Designing a nanobody against a DUF86 protein

The target is a DUF86 domain-containing protein from Planctomycetota.

Target sequence: MPRSEAQRLQDMRDACERIAGFLAGMDVDAFRADQRTIRAVLYDLVVLGEAAKGISPETRARFPHVPWKAVAGMKDVATHQYHGIMLELVWETVTVRVPELLRALT

Starting nanobody, numbered sequentially along the chain: QVQLQESGGGLVQAGGSLRLSCAASGSTSDIEIMGWYRQAPGKEREFVAGIDDDGITYYADSVKGRFTISRDNDTVYLQMNSLKPEDTAVYYCAASEDFYSFFFGHDPYWGQGTQVTVSS

In silico complex, binder last:
């Protein structure tokens, strides 16, 4: 059964909340050393990108503060190999952009 | 409809310093991030440094601790210290209206490039 847009929006909120939970009490140095947490947040970035793909332009227009283009970019962060800048992009995404997304979805 | 103008490139001895600048003009109010890429002969263009509209900075591992990016309005600077021969490249200013498009190559605005040559 295909998921509704309401279910996809809830999937997005749930992923944002899981990411916040994974990072509770963590700084960037702790994150860098925690491969399990890194992999968990990368998975939920894919969840965000995939759920956003199922949201129609009409529904996107109803959430004008959601950065829909940036949500697609979060999937790209999750799918590129770790080297150079990528861990810093993950950290920025999950500590700044994801909380902004959650606020815009709520 | 953003134009980027780089300056500051040149020839420098290993261990030396250069300061690049990039002035943005045109419809600049929607730019979310500006920064620098470089391309050495025979290599792909690679990210060097970026600064977003909140002032957060990003660096490639190869330049951390040696390069500093800063921004004043629509002008971005790259202070390059402790230069090495492997830093030799054409340095391109880049700007994007979308944060992730800057890193993943979806049509940022590009400058014309400025040559940096580091001799041993």

Every structure and effect described here comes from comparing computed predictions, and none has been measured.

How does p.Asp52Glu/p.Ile56Asp/p.Phe103Ile compare with the starting nanobody? In the binder's CDR2 loop, Asp52 forms a salt bridge with target Arg97, and Ile56 grazes target Glu92. In CDR3, Phe103 rests on target Leu89.

Result: It falls short in predicted affinity, so the starting design remains the current lead. The variant has no reliable pose. A smaller side chain over target Leu89 and another acid near target Glu92 could both contribute.

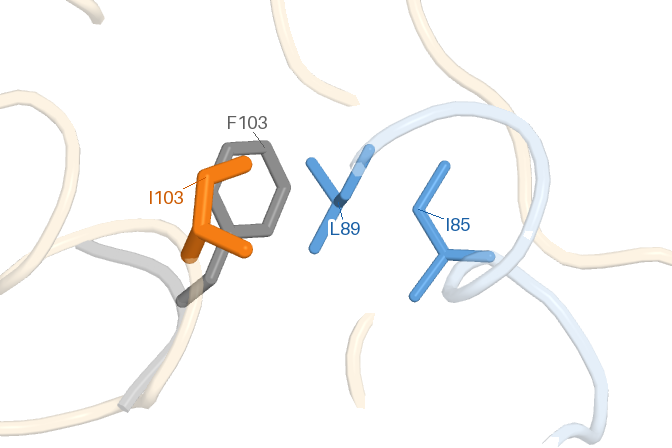
The p.Phe103Ile mutation, overlaid on the earlier pose, with the old side chain gray, the new one orange, and target Ile85 and Leu89 blue. Dashes in these pictures mark polar contacts in a single prediction; only those that persist from model to model count as bonds in the text.

What does p.Asp98Gln/p.Phe99Glu do to modelled affinity? Both positions are in CDR3, where Asp98 touches target Lys69 and Phe99 lies against target Leu89, Glu92 and Arg97.

Result: Predicted affinity drops sharply, and the nanobody cannot be placed with confidence. Glutamate is probably a poor substitute for an aromatic ring between a leucine and another acid, though either mutation could be responsible.

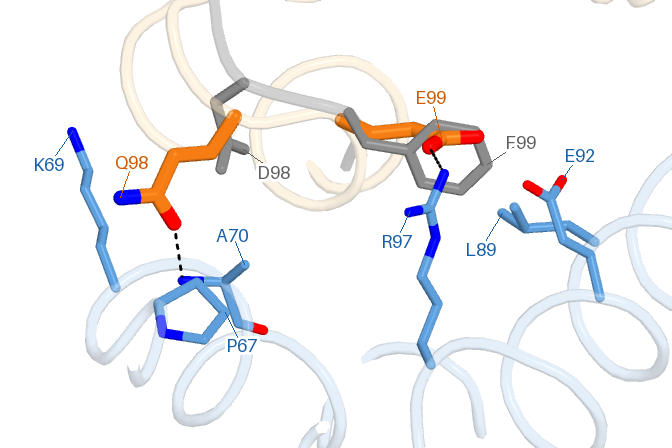
The p.Asp98Gln/p.Phe99Glu mutations near target Lys69, Leu89, Glu92 and Arg97.

Is p.Tyr59Gly/p.Asp98Asn expected to make a stronger or weaker binder? Tyr59, in CDR2, only brushes target Ile85 and Glu88, while binder Asp98 meets target Lys69.

Result: Much weaker, by prediction, with no dependable pose. Such modest contacts hardly explain the loss. Glycine may loosen the backbone next to CDR2, or the aspartate's charge may matter.

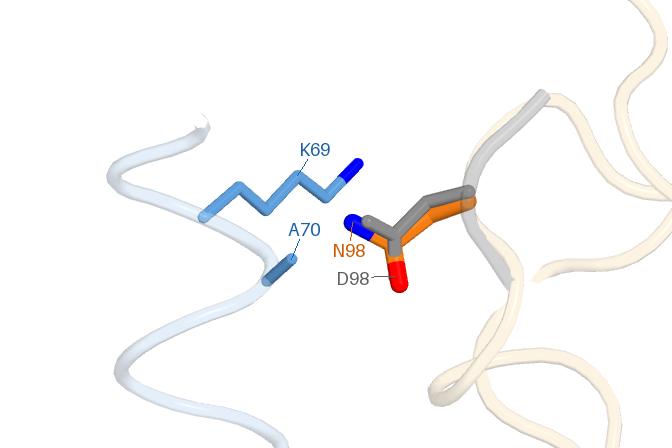
The p.Asp98Asn mutation, overlaid on the earlier pose, beside target Lys69 and Ala70.

How does p.Tyr58Phe measure up to the current lead? This CDR2 tyrosine leans on target Glu92 and hydrogen-bonds to it.

Result: It closely matches the lead in predicted affinity and is not kept. Binder Phe58 lies against target Glu88 and Glu92, while binder Tyr100 and Phe104 pick up target Leu89 and Tyr82, respectively. The hydroxyl seems dispensable here, perhaps because the new packing offsets the lost hydrogen bond.

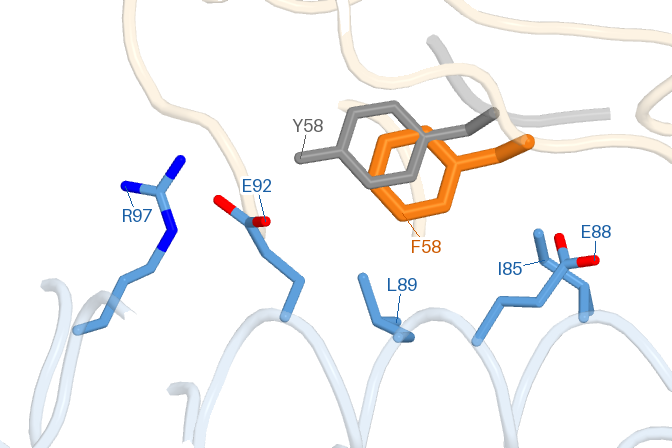
The p.Tyr58Phe mutation among target Glu88, Leu89, Glu92 and Arg97.

What is the effect of p.Tyr58Met/p.Phe99Gly/p.Phe103Ile? Between them, these three binder rings cover target Leu89, Glu92 and Arg97.

Result: Computed affinity decreases, and the pose becomes uncertain. Removing three aromatic side chains likely leaves too little surface to fit against this helical stretch.

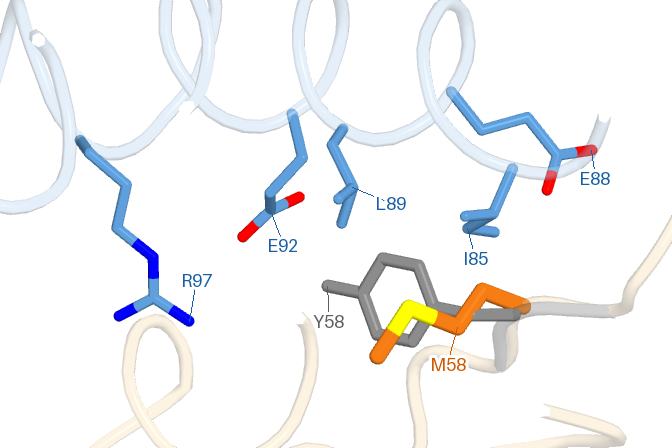
The p.Tyr58Met mutation, overlaid on the earlier pose, near target Glu88, Leu89 and Glu92.

Is the binder predicted to be stronger or weaker with p.Ile56Arg/p.Ser101Ala/p.Phe104Ile? Binder Ile56 just reaches target Glu92. In CDR3, Ser101 skims target Lys69, and Phe104 covers target Asp76, Val77, His80 and Met86.

Result: Stronger, by prediction, and this becomes the current lead. Binder Arg56 forms a salt bridge with target Glu100, although it also approaches the positive target Arg97. Binder Ala101 grazes target Asp76, and Ile104 keeps the old ring's partners except target Val77. Binder Tyr58 gains a hydrogen bond to target Arg97, and binder Glu97 a salt bridge to target Lys69. These polar pairings may explain the gain, but no single mutation can take the credit.

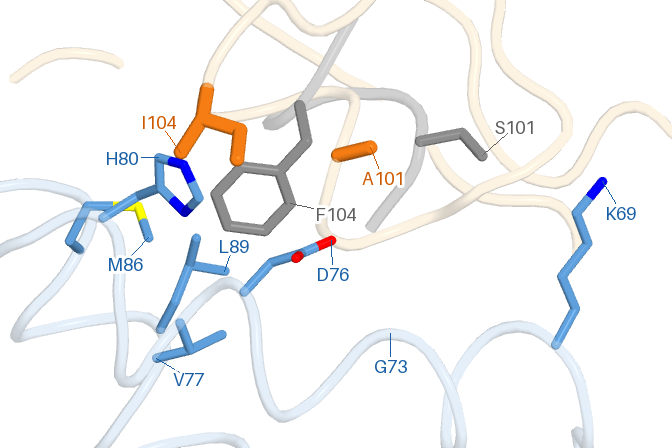
The p.Ser101Ala/p.Phe104Ile mutations near target Lys69, Asp76, Val77, His80 and Met86.

How does p.Tyr59Met/p.Asp98Thr/p.Tyr100Asp compare with this lead? Binder Tyr59 is peripheral, and binder Asp98 now sits near the like-charged target Asp76. Tyr100, in CDR3, nestles against target Ala70, Gly73, Met74, Val77 and Thr93, hydrogen-bonding to the last.

Result: It falls far short in predicted affinity, with no trustworthy pose. The likeliest cause is a short, charged aspartate in a mostly nonpolar hollow, where it would shed water and get little in return.

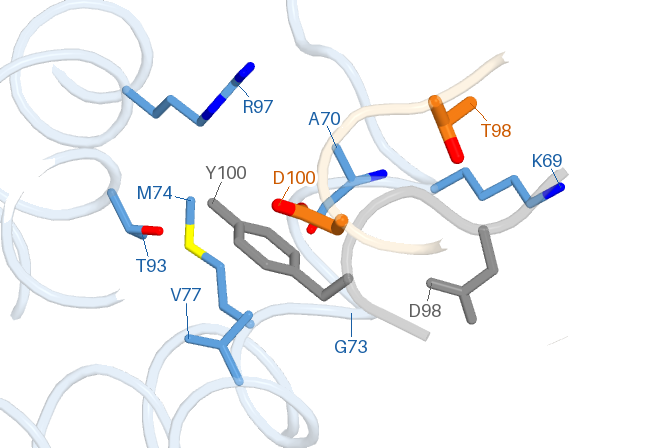
The p.Asp98Thr/p.Tyr100Asp mutations with target Lys69, Gly73, Met74, Val77 and Thr93.

What happens to predicted affinity with p.Arg56Glu/p.Tyr58Met? Binder Arg56 pairs with target Glu100, while Tyr58 rests on target Leu89 and Glu92 and hydrogen-bonds to target Glu92 and Arg97.

Result: Modelled affinity decreases. Binder Glu56 makes no lasting contact, Met58 settles on target Ile85, Glu88 and Leu89, and binder Asp98 returns to target Lys69. That packing apparently cannot replace a salt bridge and the hydrogen bonds.

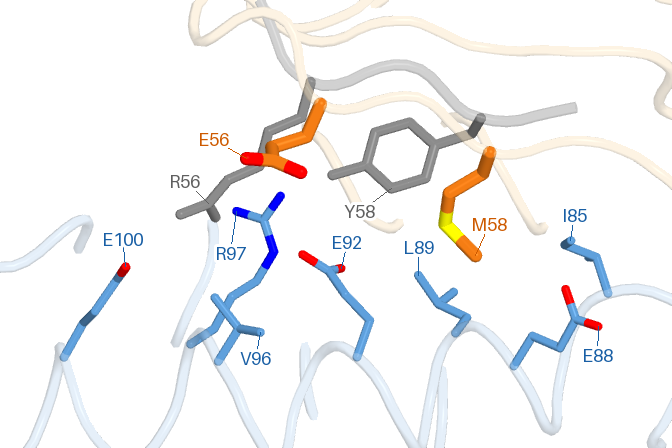
The p.Arg56Glu/p.Tyr58Met mutations with target Ile85, Leu89, Glu92, Arg97 and Glu100.

Is p.His106Arg expected to strengthen or weaken binding? This CDR3 histidine has no consistent contact with the target.

Result: Binding is predicted to be stronger, and the mutation is carried forward. Binder Arg106 forms a salt bridge with target Asp76. Arginine is longer than histidine and reliably positive, which probably lets it engage an acid that was out of reach.

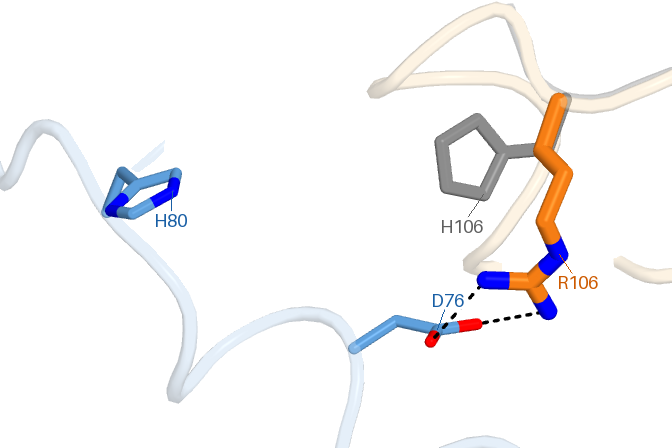
The p.His106Arg mutation beside target Asp76 and His80.

How does p.Asp52Ser/p.Asp53Ser fare against the current lead? Binder Asp52 has its salt bridge with target Arg97, while its CDR2 neighbour Asp53 has no regular partner on the target.

Result: It outperforms the lead in predicted affinity and replaces it. Neither serine holds a target contact. Binder Ile104 picks up target Met86 again, and binder Tyr100 loses target Leu89. The contacts do not explain the gain, especially with a salt bridge gone, but shedding two negative charges may suit a surface rich in glutamates.

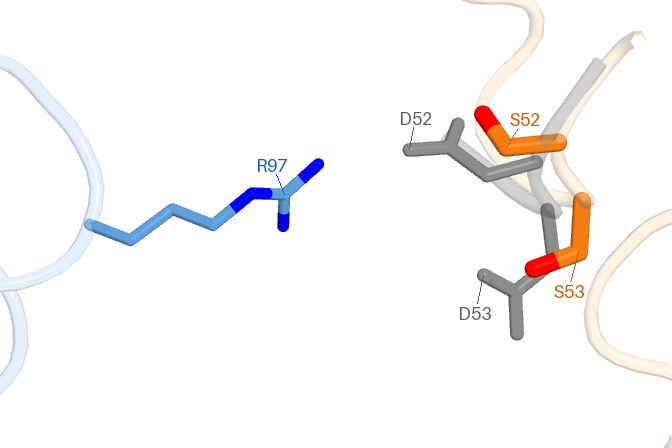
The p.Asp52Ser/p.Asp53Ser mutations with target Arg97.

How does p.Phe99Tyr/p.Tyr100Phe/p.Ala101Glu affect computed affinity? Binder Phe99 lies on target Leu89 and Arg97, binder Tyr100 fills its hollow and bonds to target Thr93, and binder Ala101 grazes target Asp76.

Result: Predicted affinity falls steeply, and no convincing pose emerges. The ring swaps look mild, yet one removes the hydroxyl that bonds to target Thr93 and the other adds one at a packed site. The new glutamate may also repel target Asp76.

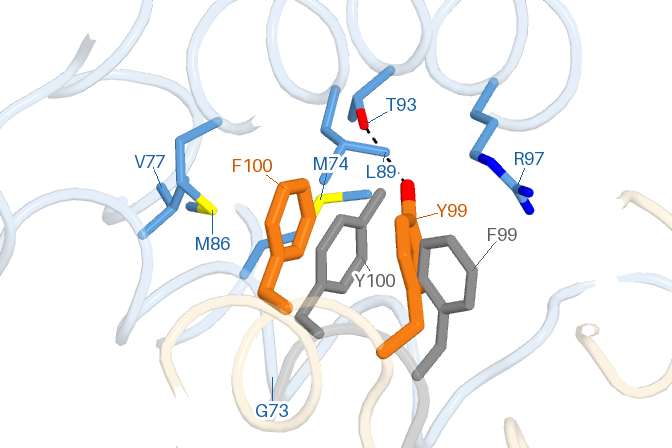
The p.Phe99Tyr/p.Tyr100Phe mutations among target Met74, Val77, Leu89, Thr93 and Arg97.

Is p.Tyr58Arg/p.Glu97His predicted to give a stronger or weaker binder? Binder Tyr58 spans target Leu89, Glu92 and Arg97, while Glu97, in CDR3, now only brushes target Lys69.

Result: Much weaker, as computed. Binder Arg58 forms a salt bridge with target Glu92 but lands near the like-charged target Arg97, which loses its contact with binder Phe99. Binder His97 still skims target Lys69, and binder Asp98 moves against that lysine. The new bridge probably cannot pay for the repulsion and lost packing.

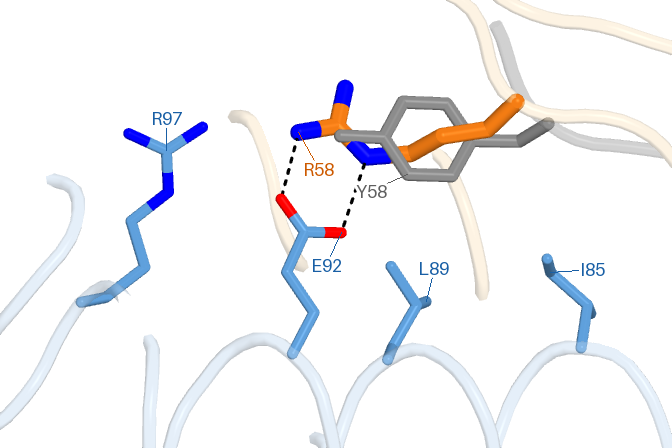
The p.Tyr58Arg mutation with target Ile85, Leu89, Glu92 and Arg97.

Where does p.Tyr58Glu/p.Tyr100Lys/p.Phe103Leu stand against the lead? Binder Tyr58 bonds to target Glu92 and Arg97, binder Tyr100 occupies the hollow by target Gly73, and binder Phe103 covers target Ile85 and Leu89.

Result: It falls well short in predicted affinity, and its placement is unresolved. An acid beside target Glu92 and a lysine in a nonpolar site are both plausible causes.

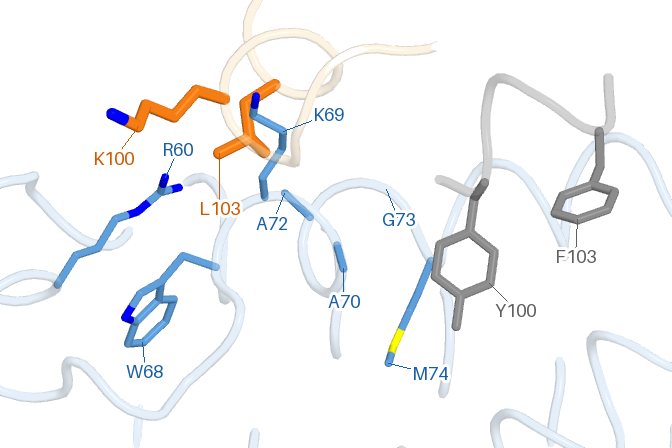
The p.Tyr100Lys/p.Phe103Leu mutations, overlaid on the earlier pose, with target Lys69, Ala70, Gly73 and Met74.

What does p.Tyr58Trp/p.Tyr100Lys do to modelled affinity? Both binder tyrosines combine packing with hydrogen bonds, the first to target Glu92 and Arg97, the second to target Thr93.

Result: Expected affinity decreases greatly, again without a reliable pose. Keeping an aromatic at binder position 58 does not rescue the lysine variant, though tryptophan's bulk could be a problem of its own.

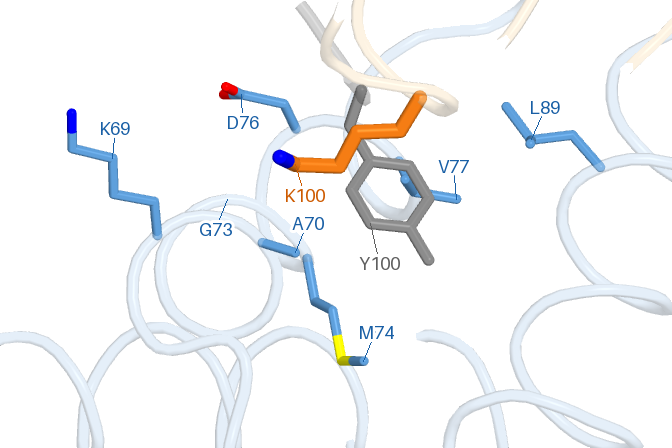
The p.Tyr100Lys mutation near target Ala70, Gly73, Met74, Asp76 and Val77.

Is p.Arg56Tyr/p.Tyr59Glu/p.Phe99Leu predicted to bind more strongly or more weakly? In the current lead, Arg56 sits near target Arg97 without its earlier salt bridge. Binder Tyr59 brushes target Ile85 and Glu88, and binder Phe99 rests on target Leu89 and Arg97.

Result: Far more weakly, by prediction. Binder Tyr56 lies against target Val96 and Arg97, and binder Glu59 stays peripheral. Binder Leu99 keeps target Arg97 but loses target Leu89, which binder Tyr100 now touches. Leucine's shorter reach and an added acid near target Glu88 may outweigh the new packing.

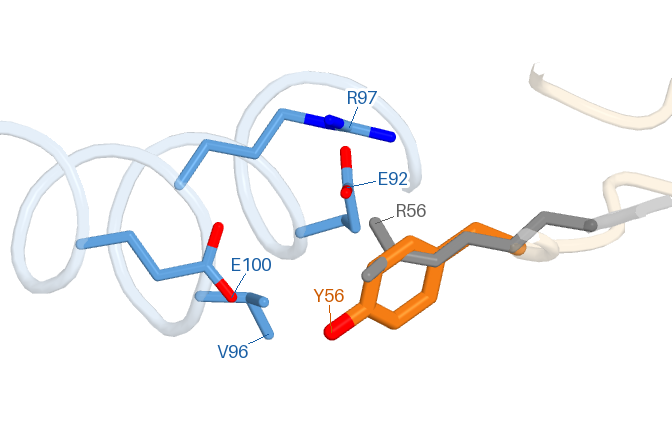
The p.Arg56Tyr mutation with target Glu92, Val96, Arg97 and Glu100.

How does p.Glu97Tyr/p.Phe99Val/p.Ile104Trp compare with the lead? Binder Glu97 skims target Lys69, binder Phe99 spans target Leu89 and Arg97, and binder Ile104 fits against target Asp76, His80 and Met86.

Result: It lags far behind in modelled affinity and has no credible pose. Valine may be too small to replace the ring, and tryptophan too large for a site that accepts isoleucine or phenylalanine.

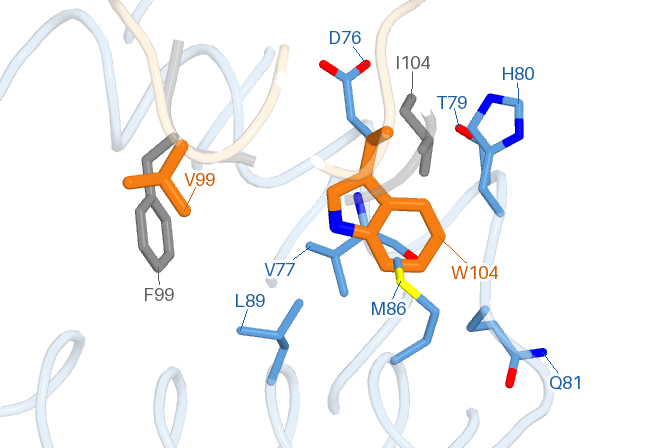
The p.Phe99Val/p.Ile104Trp mutations, overlaid on the earlier pose, near target Asp76, His80, Met86 and Leu89.

What is the effect of p.Arg56Val/p.Tyr59Ile/p.Glu97Tyr? All three binder residues lie at the rim: Arg56 by target Arg97, Tyr59 by target Ile85 and Glu88, and Glu97 by target Lys69.

Result: Predicted affinity decreases. Binder Val56 grazes target Glu92, binder Ile59 keeps the same light contacts, and binder Tyr97 makes a backbone hydrogen bond with target Lys69. Target Leu89 trades binder Tyr58 for binder Tyr100. These small shifts offer no clear explanation.

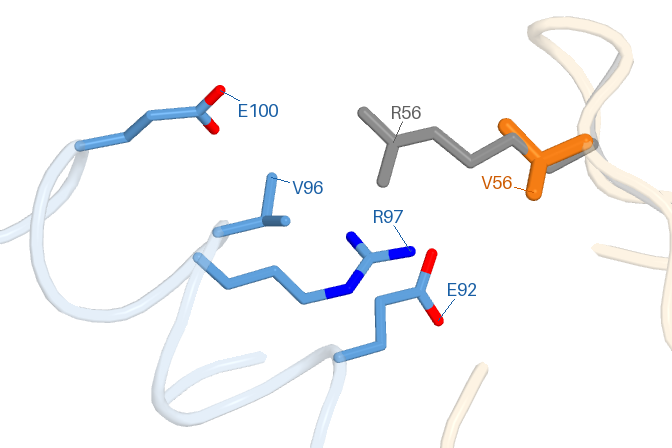
The p.Arg56Val mutation with target Glu92, Val96, Arg97 and Glu100.

Is p.Arg56Tyr/p.Tyr58Asp/p.Tyr100Trp expected to be a stronger or weaker binder? Binder Arg56 neighbours target Arg97, binder Tyr58 covers target Leu89 and Glu92, and binder Tyr100 sits in its hollow.

Result: Much weaker in the prediction, with the pose in doubt. Aspartate likely sacrifices packing while repelling target Glu92, and tryptophan may overfill the hollow.

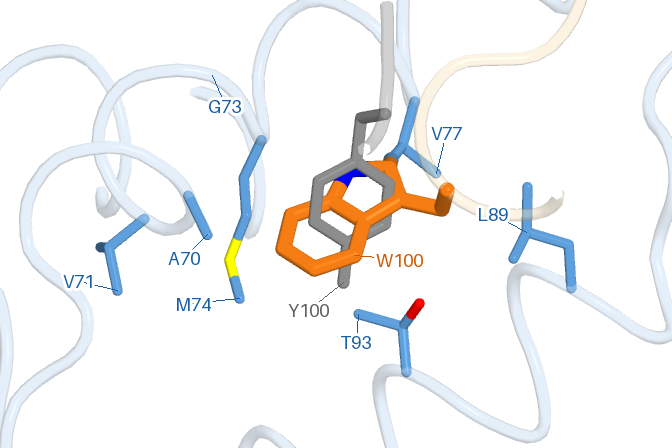
The p.Tyr100Trp mutation among target Ala70, Gly73, Met74, Val77 and Thr93.

How does p.Tyr58His/p.Tyr100Leu compare with the current lead? Binder Tyr58 bonds to target Glu92 and Arg97, while binder Tyr100 lies along target Ala70, Gly73, Met74 and Val77 and bonds to target Thr93.

Result: It falls far short in computed affinity and cannot be positioned reliably. Leucine is nonpolar but lacks tyrosine's flat face and hydroxyl, and histidine offers a smaller, more polar ring. Either change could account for the loss.

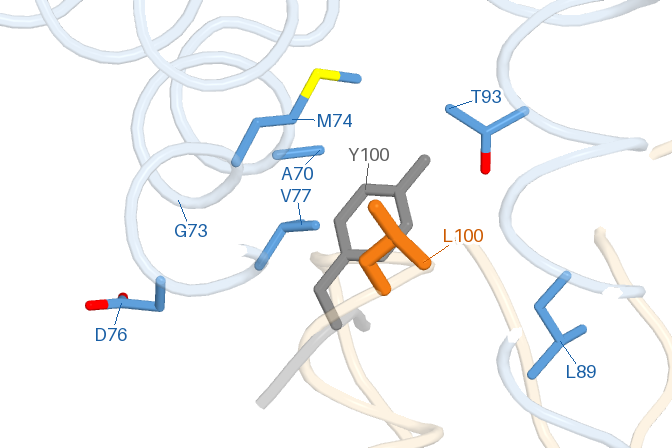
The p.Tyr100Leu mutation among target Ala70, Gly73, Met74, Val77 and Thr93.

The best design overall carries p.Asp52Ser/p.Asp53Ser/p.Ile56Arg/p.Ser101Ala/p.Phe104Ile/p.His106Arg. It is predicted to bind far better than the starting nanobody, and its interface is modelled with confidence.

Final sequence: QVQLQESGGGLVQAGGSLRLSCAASGSTSDIEIMGWYRQAPGKEREFVAGISSDGRTYYADSVKGRFTISRDNDTVYLQMNSLKPEDTAVYYCAASEDFYAFFIGRDPYWGQGTQVTVSS

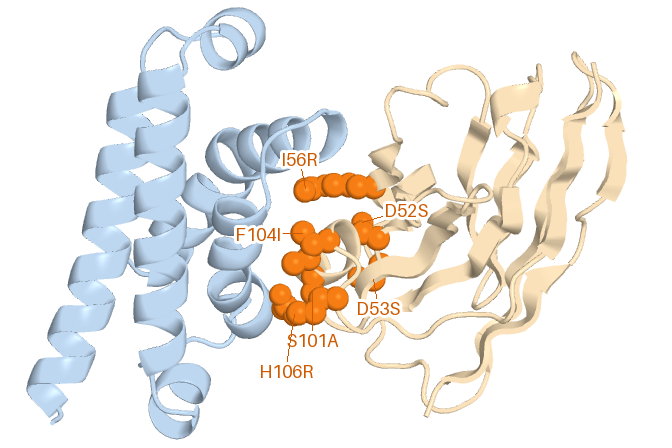
The final complex, with the target pale blue, the binder pale orange and the side chains that differ from the start as orange spheres.

Against this target, the predictions favor an aromatic core laid across the helices. Binder Tyr100 fills the hollow at target Ala70, Gly73, Met74 and Val77 and bonds to target Thr93. Binder Phe99 and Phe103 share target Leu89, and binder Tyr58 bonds to target Glu92 and Arg97, though phenylalanine does about as well there in the starting design. Every other variant that alters these four rings fares worse, but each carries several mutations, so the individual costs are uncertain.

Around that core, the predictions favor a medium-sized hydrophobic residue at binder position 104, against target His80 and Met86, and an arginine at binder position 106 to pair with target Asp76, the only gain traced to a single mutation. They also favor a less acidic CDR2, with serines at 52 and 53 and arginine at 56. The framework contributes Phe47 against target Ile85 and Lys64 paired with target Glu88.

The modelled outcomes argue against putting charged or small side chains in the aromatic core and against adding acids near the target's own. They also suggest caution at binder Tyr59, Glu97 and Asp98, whose contacts look minor but which change only in variants predicted to bind more weakly.